# Substitutions in a nanobody directed at 4a-hydroxytetrahydrobiopterin dehydratase

The surface covered by this nanobody (VHH) comprises several β-strands, their neighbouring loops and one helical residue of 4a-hydroxytetrahydrobiopterin dehydratase from Gammaproteobacteria. All structures are predicted, and every effect comes from comparing computed interfaces rather than from measurement.

Target sequence: MSENNNGDDICSETEIDKYLEKHLTYWVNEGFSICRKYKTSGWQSTLMAVNAVAYLAETCWHHPDLEISYDLVSVRFTNHDAGGVTKKDLEMATRVDQLLSWTPGGDHDSVLVDPPNNIIINR

Starting nanobody sequence: EVQLVESGGGLVQPGGSLRLSCAASGSILRILSMAWYRQAPGKGRELVAGILDYGILKYADSVKGRFTISRDNAKNTLYLQMNSLRPEDTAVYYCAFLARLRGEPILDLYWGQGTLVTVSS

Backbone model:
């Protein structure tokens, strides 16, 4: 039984690439970080996305680097102390993706309906 | 716009040395990290070495002690000194910069065109 579940250990390139291919299709492996750029429908949607990510990051005590403009949110995860991508970064990216990319219309078990205008417009 | 141009590849005997350079041109406002990758025939692209934020250096296990990454702080130029080369180091080597350009709102990843390194007798 190997001891490979430490959330602070740097993941291998192969491990990261396999994870992104399987779970985080729109995320990019940047070498020492992973990142997704979310296109929004405008400034109000951008701020809602930023606040949602900020809340999640604080709750999990693992924070991204964020860059924003009028209709764009860049969410980047890395472990600054370790200098690379860890399992915590991969899990946080997964949770951000689930938070921002989920819609009622894409979930056959949901009785909720999509908004008139999407907050996140790229997939 | 930015262009990354690699140079220094070529044919070398096992045990030999090469020095790769990657020069960045264009209006770069900030560089967060710089790295060398390689792609051998029939294989995926792999990270070889990088200079991260705050100047931290990282190396793949397969090249530790043989390769040295460095930068010229004044010129946005990245180097890879490759010593004690082995046939398994044969690959196309690419540089990559995570950087923000003038007129762009956020960081993005930029790649060079690659330079071929062949280690063979």
């Amino acid at each position: 039984m190997s001891e490979n579940n430490n959330g602070d250990d740097i993941c291998s390139e192969t491990e990261i690439d396999k994870y992104l291919e399987k779970h985080l299709t729109y995320w990019v492996n940047e070498g020492f970080s992973i990142c997704r750029k979310y296109k929004t429908s405008g400034w109000q949607s951008t701020l809602m996305a930023v606040n949602a990510v900020a809340y999640l990051a604080e709750t999990c005590w693992h924070h991204p680097d964020l860059e924003i403009s009028y209709d764009l949110v860049s969410v980047r995860f890395t472990n600054h102390d370790a200098g690379g991508v860890t399992k915590k970064d991969l899990e946080m990216a997964t949770r951000v993706d689930q938070l921002l990319s989920w819609t009622p219309g894409g979930d056959h078990d949901s009785v909720l309906v999509d908004p008139p205008n999407n907050i996140i417009i790229n997939r | 716009e930015v262009q990354l141009v690699e140079s220094g590849g070529g044919l070398v005997q096992p045990g030999g040395s090469l020095r790769l350079s990657c020069a960045a041109s264009g209006s770069i406002l900030r560089i967060l990290s710089m790295a060398w990758y390689r792609q051998a025939p029939g294989k995926g692209r792999e990270l070889v070495a990088g200079i991260l934020d705050y100047g931290i250096l990282k190396y793949a296990d397969s090249v530790k002690g043989r390769f040295t990454i460095s930068r010229d702080n004044a010129k946005n130029t990245l180097y890879l000194q490759m010593n004690s080369l082995r046939p398994e180091d044969t690959a196309v080597y690419y540089c990559a910069f995570l950087a923000r350009l003038r007129g762009e709102p956020i960081l993005d990843l930029y790649w060079g065109q690659g330079t071929l390194v062949t280690v063979s007798s």

Numbering is sequential along each chain and follows no antibody scheme. In the starting model, binder Leu47 (framework), Leu52 and Lys58 (both CDR2) gather around Phe32 in a target loop. CDR3 lies against target Glu30 and the strand residues Lys37, Glu67, Leu72 and Arg76. Each mutant is made from, and compared with, the best design so far, called the baseline. All substitutions are in the binder.

## Gly50Ser and Lys58Val

With Gly50Ser and Lys58Val in CDR2, binding is expected to decrease sharply relative to the baseline. Gly50 originally grazes target Phe32, while Lys58 rests against target Phe32 and Gly83 and hydrogen-bonds to the backbone of Ala82. The mutant has no reliable pose. Valine cannot supply that side-chain bond, and serine may crowd the aromatic ring, but the two effects cannot be separated.

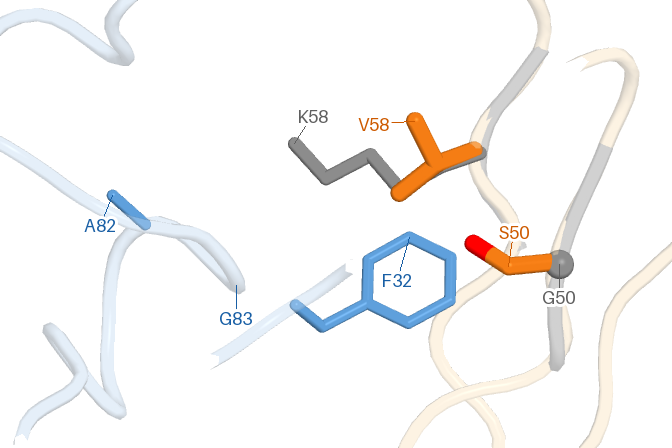
Lys58Val and Gly50Ser are laid onto the baseline pose near target Phe32, Ala82 and Gly83, with old side chains gray, new ones orange and target residues blue. Dashes in these pictures mark polar contacts in a single prediction; the description keeps to bonds found in a majority of the models.

## Ala35Asp and Ile56Ala

Ala35Asp with Ile56Ala gives a much worse predicted binder. Ala35 in CDR1 lightly touches target Phe32, and Ile56 in CDR2 has no stable contact. The mutant cannot be placed with confidence, possibly because a carboxylate is costly to desolvate beside a phenyl ring.

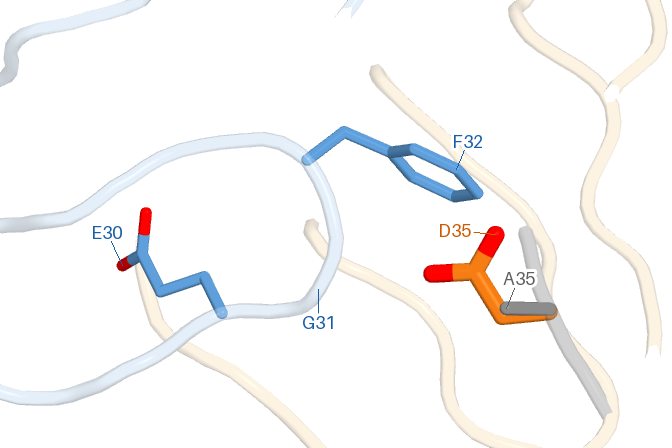
Ala35Asp is overlaid on the baseline pose beside target Glu30, Gly31 and Phe32.

## Arg30Tyr and Ile56Tyr

In the mutant carrying Arg30Tyr and Ile56Tyr, modelled recognition of the target improves over the baseline. Neither original residue makes a persistent contact. Tyr30 in CDR1 now brushes target Glu67, and Tyr56 packs against target Phe32 and Gly83. The broad ring at position 56 plausibly reaches surface that isoleucine leaves uncovered, although either substitution could contribute. Both are carried forward.

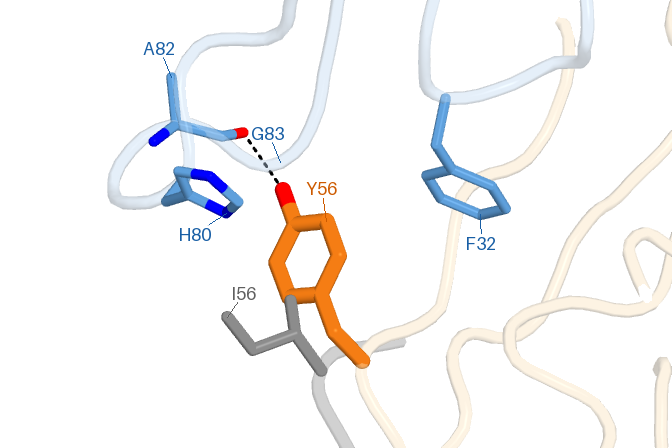
Ile56Tyr is shown with target Phe32, His80, Ala82 and Gly83.

## Leu52Asn and Tyr54Arg

The CDR2 substitutions Leu52Asn and Tyr54Arg enhance predicted affinity. Asn52 keeps the packing of leucine against target Phe32. Whereas Tyr54 has no steady partner, Arg54 lies against target His80, hydrogen-bonds to its backbone and forms a salt bridge with target Asp81. A long cationic donor appears well matched to this loop, which offers both an acid and accessible backbone.

Binder Tyr56 also exchanges its packing on target Phe32 for contact with Ala82 and a hydrogen bond to the Asp81 backbone. Two hydrogen bonds disappear, from binder Tyr37 to target Gly31 and from the binder Leu107 backbone to target Lys37. Both substitutions join the baseline.

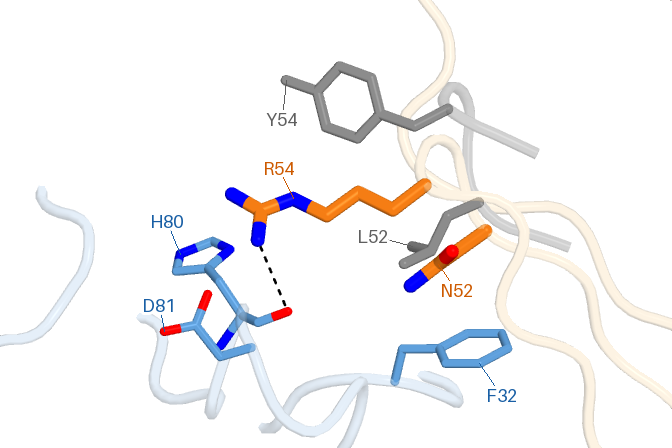
Tyr54Arg and Leu52Asn are shown with target Phe32, His80 and Asp81.

## Tyr56Ile and Leu107Trp

The mutant with Tyr56Ile and Leu107Trp is predicted to bind less well and is dropped. Ile56 loses the hydrogen bond to target Asp81 and only skims the loop. In CDR3, Trp107 keeps the contacts of leucine with target Glu67 and Arg76 and adds hydrogen bonds to Lys37 and Glu67. The added bonds bring no net benefit, and the contacts do not establish whether the lost tyrosine or the bulky indole is responsible.

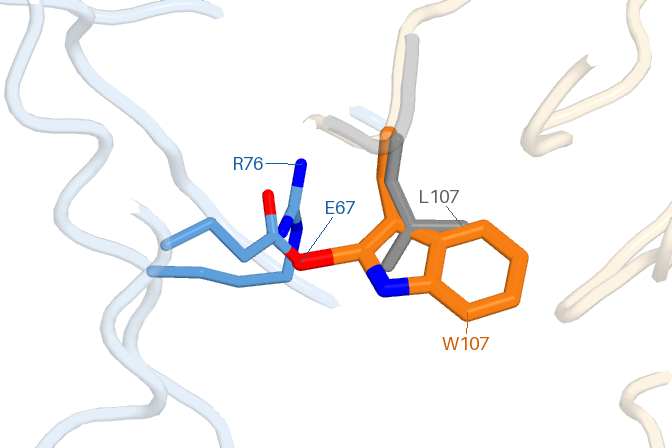
Leu107Trp is shown with target Glu67 and Arg76.

## Ile51Tyr, Leu98Asn and Ile106Arg

Once Ile51Tyr, Leu98Asn and Ile106Arg are introduced, binding is expected to fall far below the baseline. Position 51 in CDR2 stays at the margin of target Phe32. In CDR3, Asn98 replaces packing on target Glu30 with a hydrogen bond, and Arg106 gains a bond to target Ser69 but stops packing against Lys37. The salt bridge from binder Arg54 to target Asp81 also disappears. The new polar bonds may be poor compensation for lost nonpolar contact.

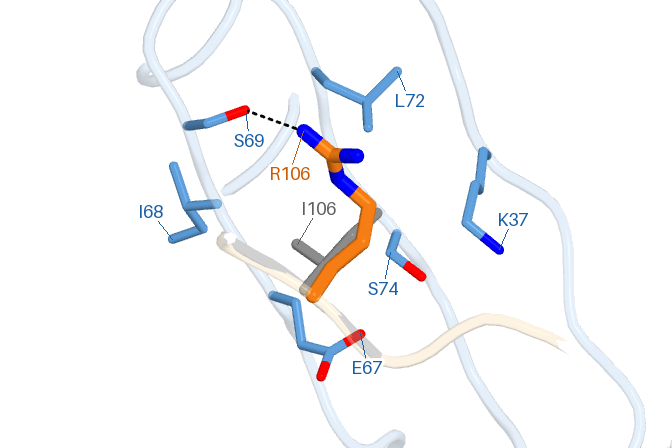
Ile106Arg is shown with target Lys37, Glu67, Ser69 and Leu72.

## Ser33Phe, Leu98Phe and Leu107Met

Ser33Phe, Leu98Phe and Leu107Met together make a far worse binder in the prediction. In the baseline, Ser33 of CDR1 sits against target Phe32, Leu98 against target Glu30, and Leu107 against target Glu67 and Arg76. No dependable pose emerges for the mutant. Two added rings may overfill sites where smaller residues already reach the target.

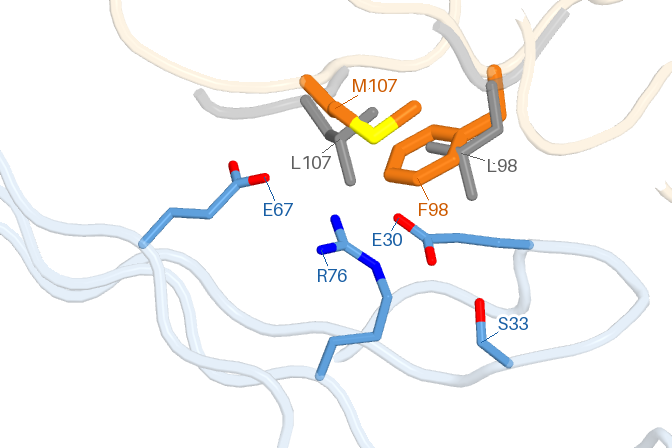
Leu107Met and Leu98Phe are shown with target Glu30, Ser33, Glu67 and Arg76.

## Ser33Lys and Lys58Leu

In the Ser33Lys and Lys58Leu mutant, computed recognition is much poorer than in the baseline. By this stage Lys58 forms a salt bridge with target Glu13 and a hydrogen bond to the Gly31 backbone, whereas leucine offers only packing. Lys33 gains hydrogen bonds to Gly31 and Ser33 of the target, but the pose shifts, and binder Arg54 and Tyr56 lose their polar links to target His80 and Asp81. The local gains seem to come at the expense of the wider CDR2 network.

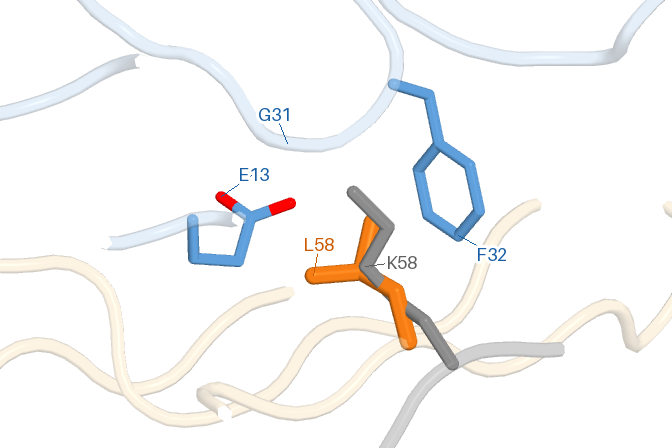
Lys58Leu is shown with target Glu13, Gly31 and Phe32.

## Leu29Ser, Gly55Asp and Glu104Asp

Leu29Ser, Gly55Asp and Glu104Asp, one in each CDR, enhance modelled affinity. None of these positions contacts the target consistently, before or after. Elsewhere, binder Ile106 gains packing on target Ile68, and the binder Leu107 backbone recovers its hydrogen bond to target Lys37. An indirect effect on loop conformation is possible, but direct contacts do not explain the gain. All three substitutions are carried forward.

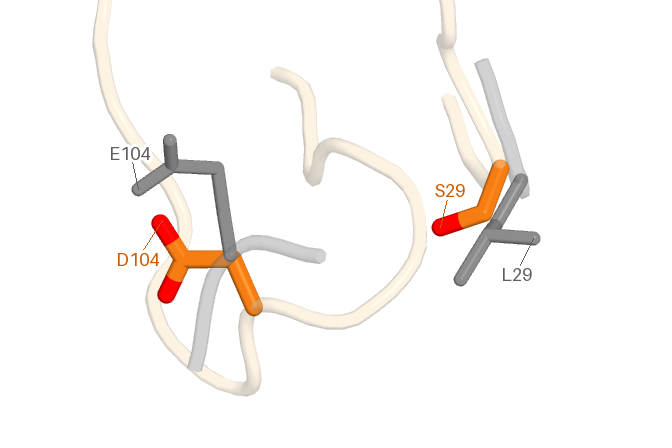
Leu29Ser and Glu104Asp are shown, with no target residue near enough to be drawn.

## Ser33Gly and Asn52Ile

The mutant with Ser33Gly and Asn52Ile is expected to bind far more weakly and is discarded. Both original residues pack against target Phe32, and the mutant has no well-defined placement. Glycine removes a contacting side chain while isoleucine adds a branch near the backbone, and either could spoil the fit around the ring.

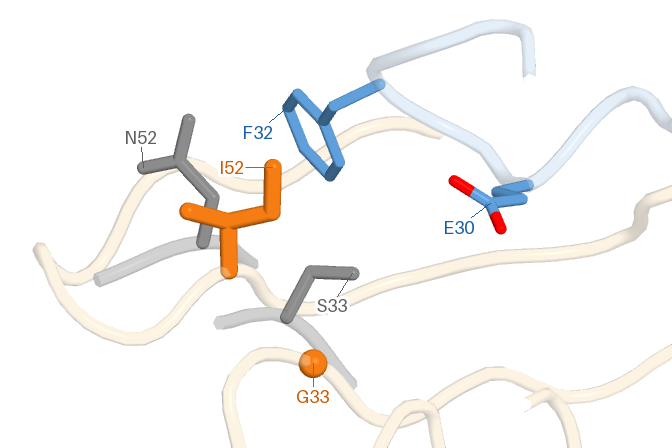
Asn52Ile and Ser33Gly are shown with target Glu30 and Phe32.

## Asn52Leu, Tyr56Ile and Leu107Pro

With Asn52Leu, Tyr56Ile and Leu107Pro, binding is expected to decrease greatly. Leu52 and Ile56, both reversions, pack against target Phe32 and Gly83, but the tyrosine bond to target Asp81 is lost, as is the bond from binder Arg54 to target His80. Pro107 keeps the backbone bond to target Lys37 and loses the one to Glu67, consistent with proline lacking an amide hydrogen. It also stops packing on target Arg76. A new salt bridge from binder Arg100 to target Glu67 apparently fails to compensate.

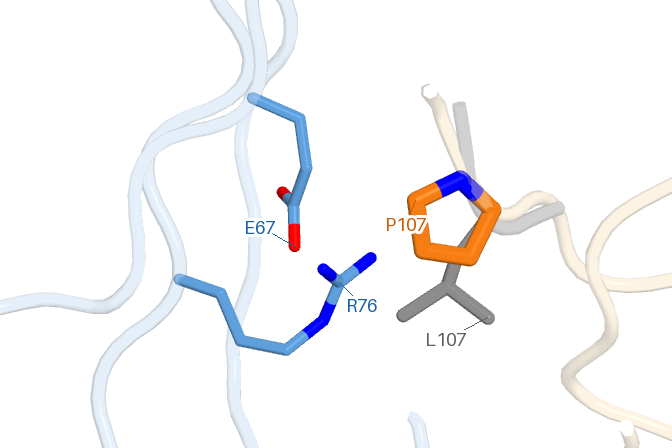
Leu107Pro is shown with target Glu67 and Arg76.

## Arg54Phe and Asp108Asn

Arg54Phe with Asp108Asn yields a worse predicted binder. Arg54 in this baseline packs against target His80 and bonds to its backbone, whereas Phe54 makes no lasting contact. In CDR3, the salt bridge from Asp108 to target Lys37 dwindles to a glancing contact with asparagine. Each substitution removes a polar interaction, so either may account for the decline.

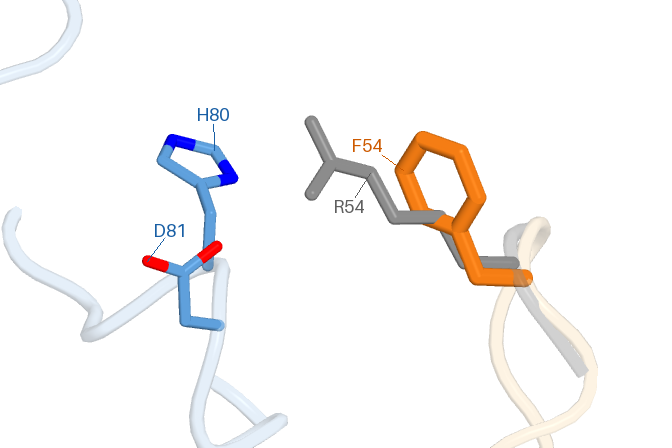
Arg54Phe is shown with target His80 and Asp81.

## Gly50Asn, Asn52Arg and Arg54Tyr

In the mutant combining Gly50Asn, Asn52Arg and Arg54Tyr, predicted recognition is far poorer than in the baseline. Its pose is too uncertain to assign contacts. Larger residues at binder positions 50 and 52 may crowd target Phe32, and Tyr54, which made no steady contact earlier, is unlikely to replace the hold of arginine on target His80.

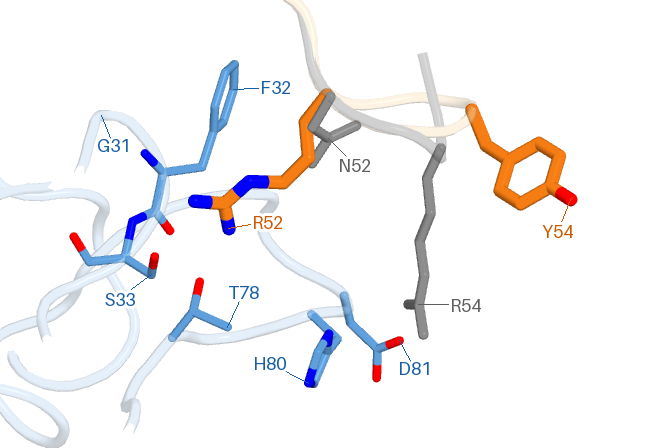
Asn52Arg and Arg54Tyr are overlaid on the baseline pose near target Phe32, His80 and Asp81.

## Asn52Tyr, Tyr56Ile and Leu98Asp

The substitutions Asn52Tyr, Tyr56Ile and Leu98Asp strongly reduce computed affinity. No trustworthy complex is obtained, so any explanation rests on the baseline contacts. Tyr52 may be too large beside target Phe32, Ile56 lacks a hydroxyl for target Asp81, and Asp98 would bring a like charge next to target Glu30.

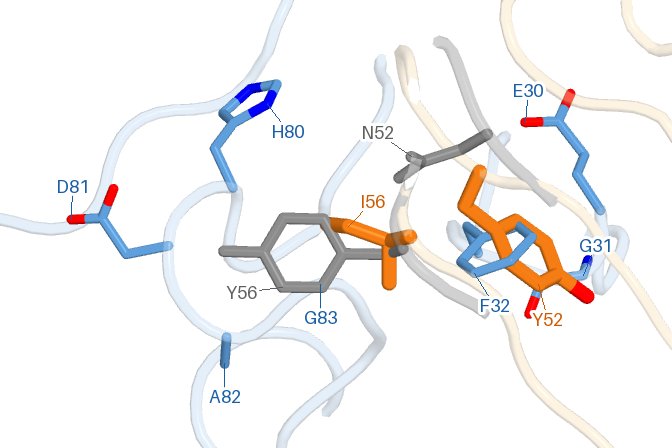
Tyr56Ile and Asn52Tyr are laid onto the baseline pose near target Phe32, Asp81, Ala82 and Gly83.

## Gly50Thr and Leu107Pro

The mutant with Gly50Thr and Leu107Pro is predicted to bind much less well and is set aside. It finds no convincing orientation on the target. Threonine adds bulk where glycine just meets target Phe32, and proline probably removes the backbone bond to target Glu67, as it does in the earlier proline mutant.

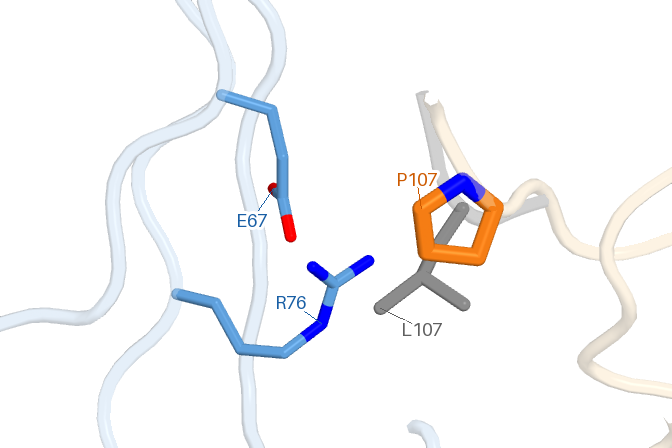
Leu107Pro is shown beside target Glu67 and Arg76.

## Gly50Ser, Ile106Leu and Leu107Gly

Once Gly50Ser, Ile106Leu and Leu107Gly are combined, binding is expected to drop steeply. Baseline Ile106 fits against target Lys37, Glu67, Ile68 and Leu72, and Leu107 covers target Glu67 and Arg76. The mutant pose is unresolved. Gly107 would remove side-chain packing and may loosen CDR3. Every mutant replacing Gly50 also lacks a reliable pose, which suggests little room there, although none changes that position alone.

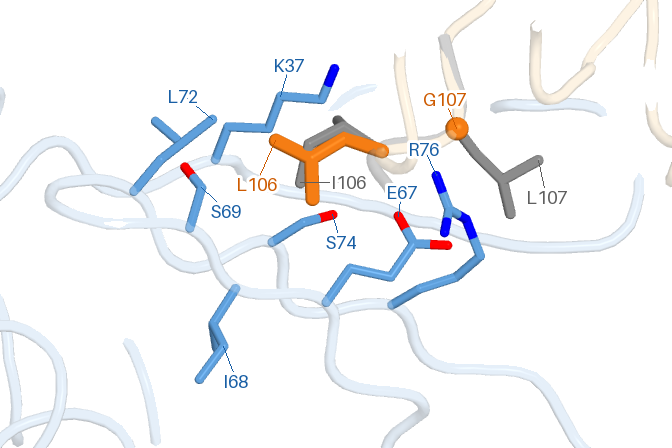
Ile106Leu and Leu107Gly are shown with target Lys37, Glu67, Ile68, Leu72 and Arg76.

## Leu32Tyr, Tyr56Ile and Leu98Val

Leu32Tyr, Tyr56Ile and Leu98Val produce essentially no change in predicted binding. Position 32 in CDR1 exchanges a faint contact with target Arg76 for faint contacts with target Phe32, Ser33, Thr78 and His80. Val98 preserves packing on target Glu30. Ile56 retains contact with target Gly83 but loses Ala82 and the bond to Asp81, while binder Arg100 gains a salt bridge with target Glu67. Losses and gains may cancel, and Tyr56 is evidently replaceable in this combination. The baseline is retained.

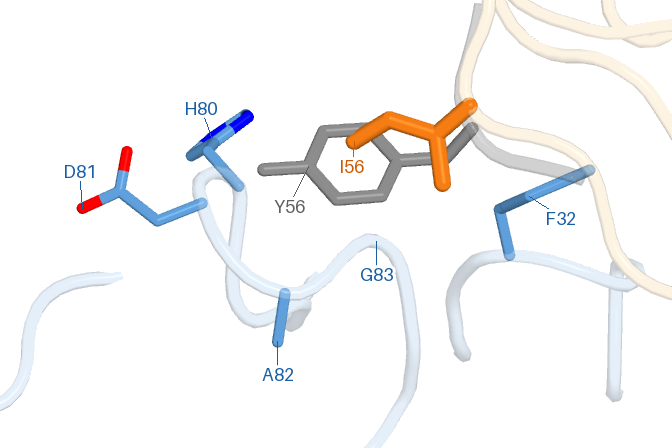
Tyr56Ile is shown with target Phe32, His80, Asp81, Ala82 and Gly83.

## The resulting design and what the target favors

The best design carries Leu29Ser, Arg30Tyr, Leu52Asn, Tyr54Arg, Gly55Asp, Ile56Tyr and Glu104Asp. It is predicted to bind far better than the starting nanobody, and its interface is modelled with confidence.

Final sequence: EVQLVESGGGLVQPGGSLRLSCAASGSISYILSMAWYRQAPGKGRELVAGINDRDYLKYADSVKGRFTISRDNAKNTLYLQMNSLRPEDTAVYYCAFLARLRGDPILDLYWGQGTLVTVSS

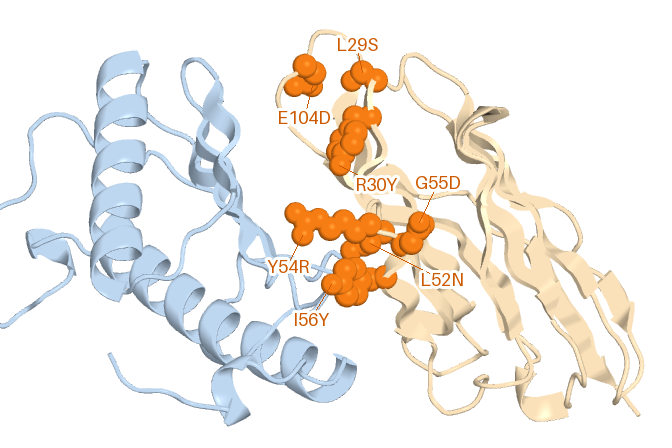
The whole final complex is shown with the target pale blue, the binder pale orange and the side chains that differ from the start as orange spheres.

Because every mutant combines substitutions, preferences at single positions are inferences. Around target Phe32, the predictions favor compact binder residues, namely Ser33, Ala35, Gly50 and Asn52. Beside them, they favor long side chains that can hydrogen-bond to the target backbone: Arg54 for target His80, Tyr56 for target Asp81, and Lys58 for target Gly31. Lys58 also pairs with target Glu13, against which binder Leu47 packs.

In CDR3, the predictions favor aliphatic packing, even against charged residues. Leu98 (or possibly valine) and Leu109 cover target Glu30, while Ile106 and Leu107 lie on the target strands. The Leu107 backbone bonds to target Lys37 and Glu67, and binder Asp108 supplies a negative charge for that lysine.

The changes to avoid, on this computed evidence, are added bulk or charge at the compact positions around target Phe32, polar replacements for the aliphatic CDR3 contacts, proline or glycine at binder position 107, and loss of the charged side chains at binder positions 54, 58 and 108.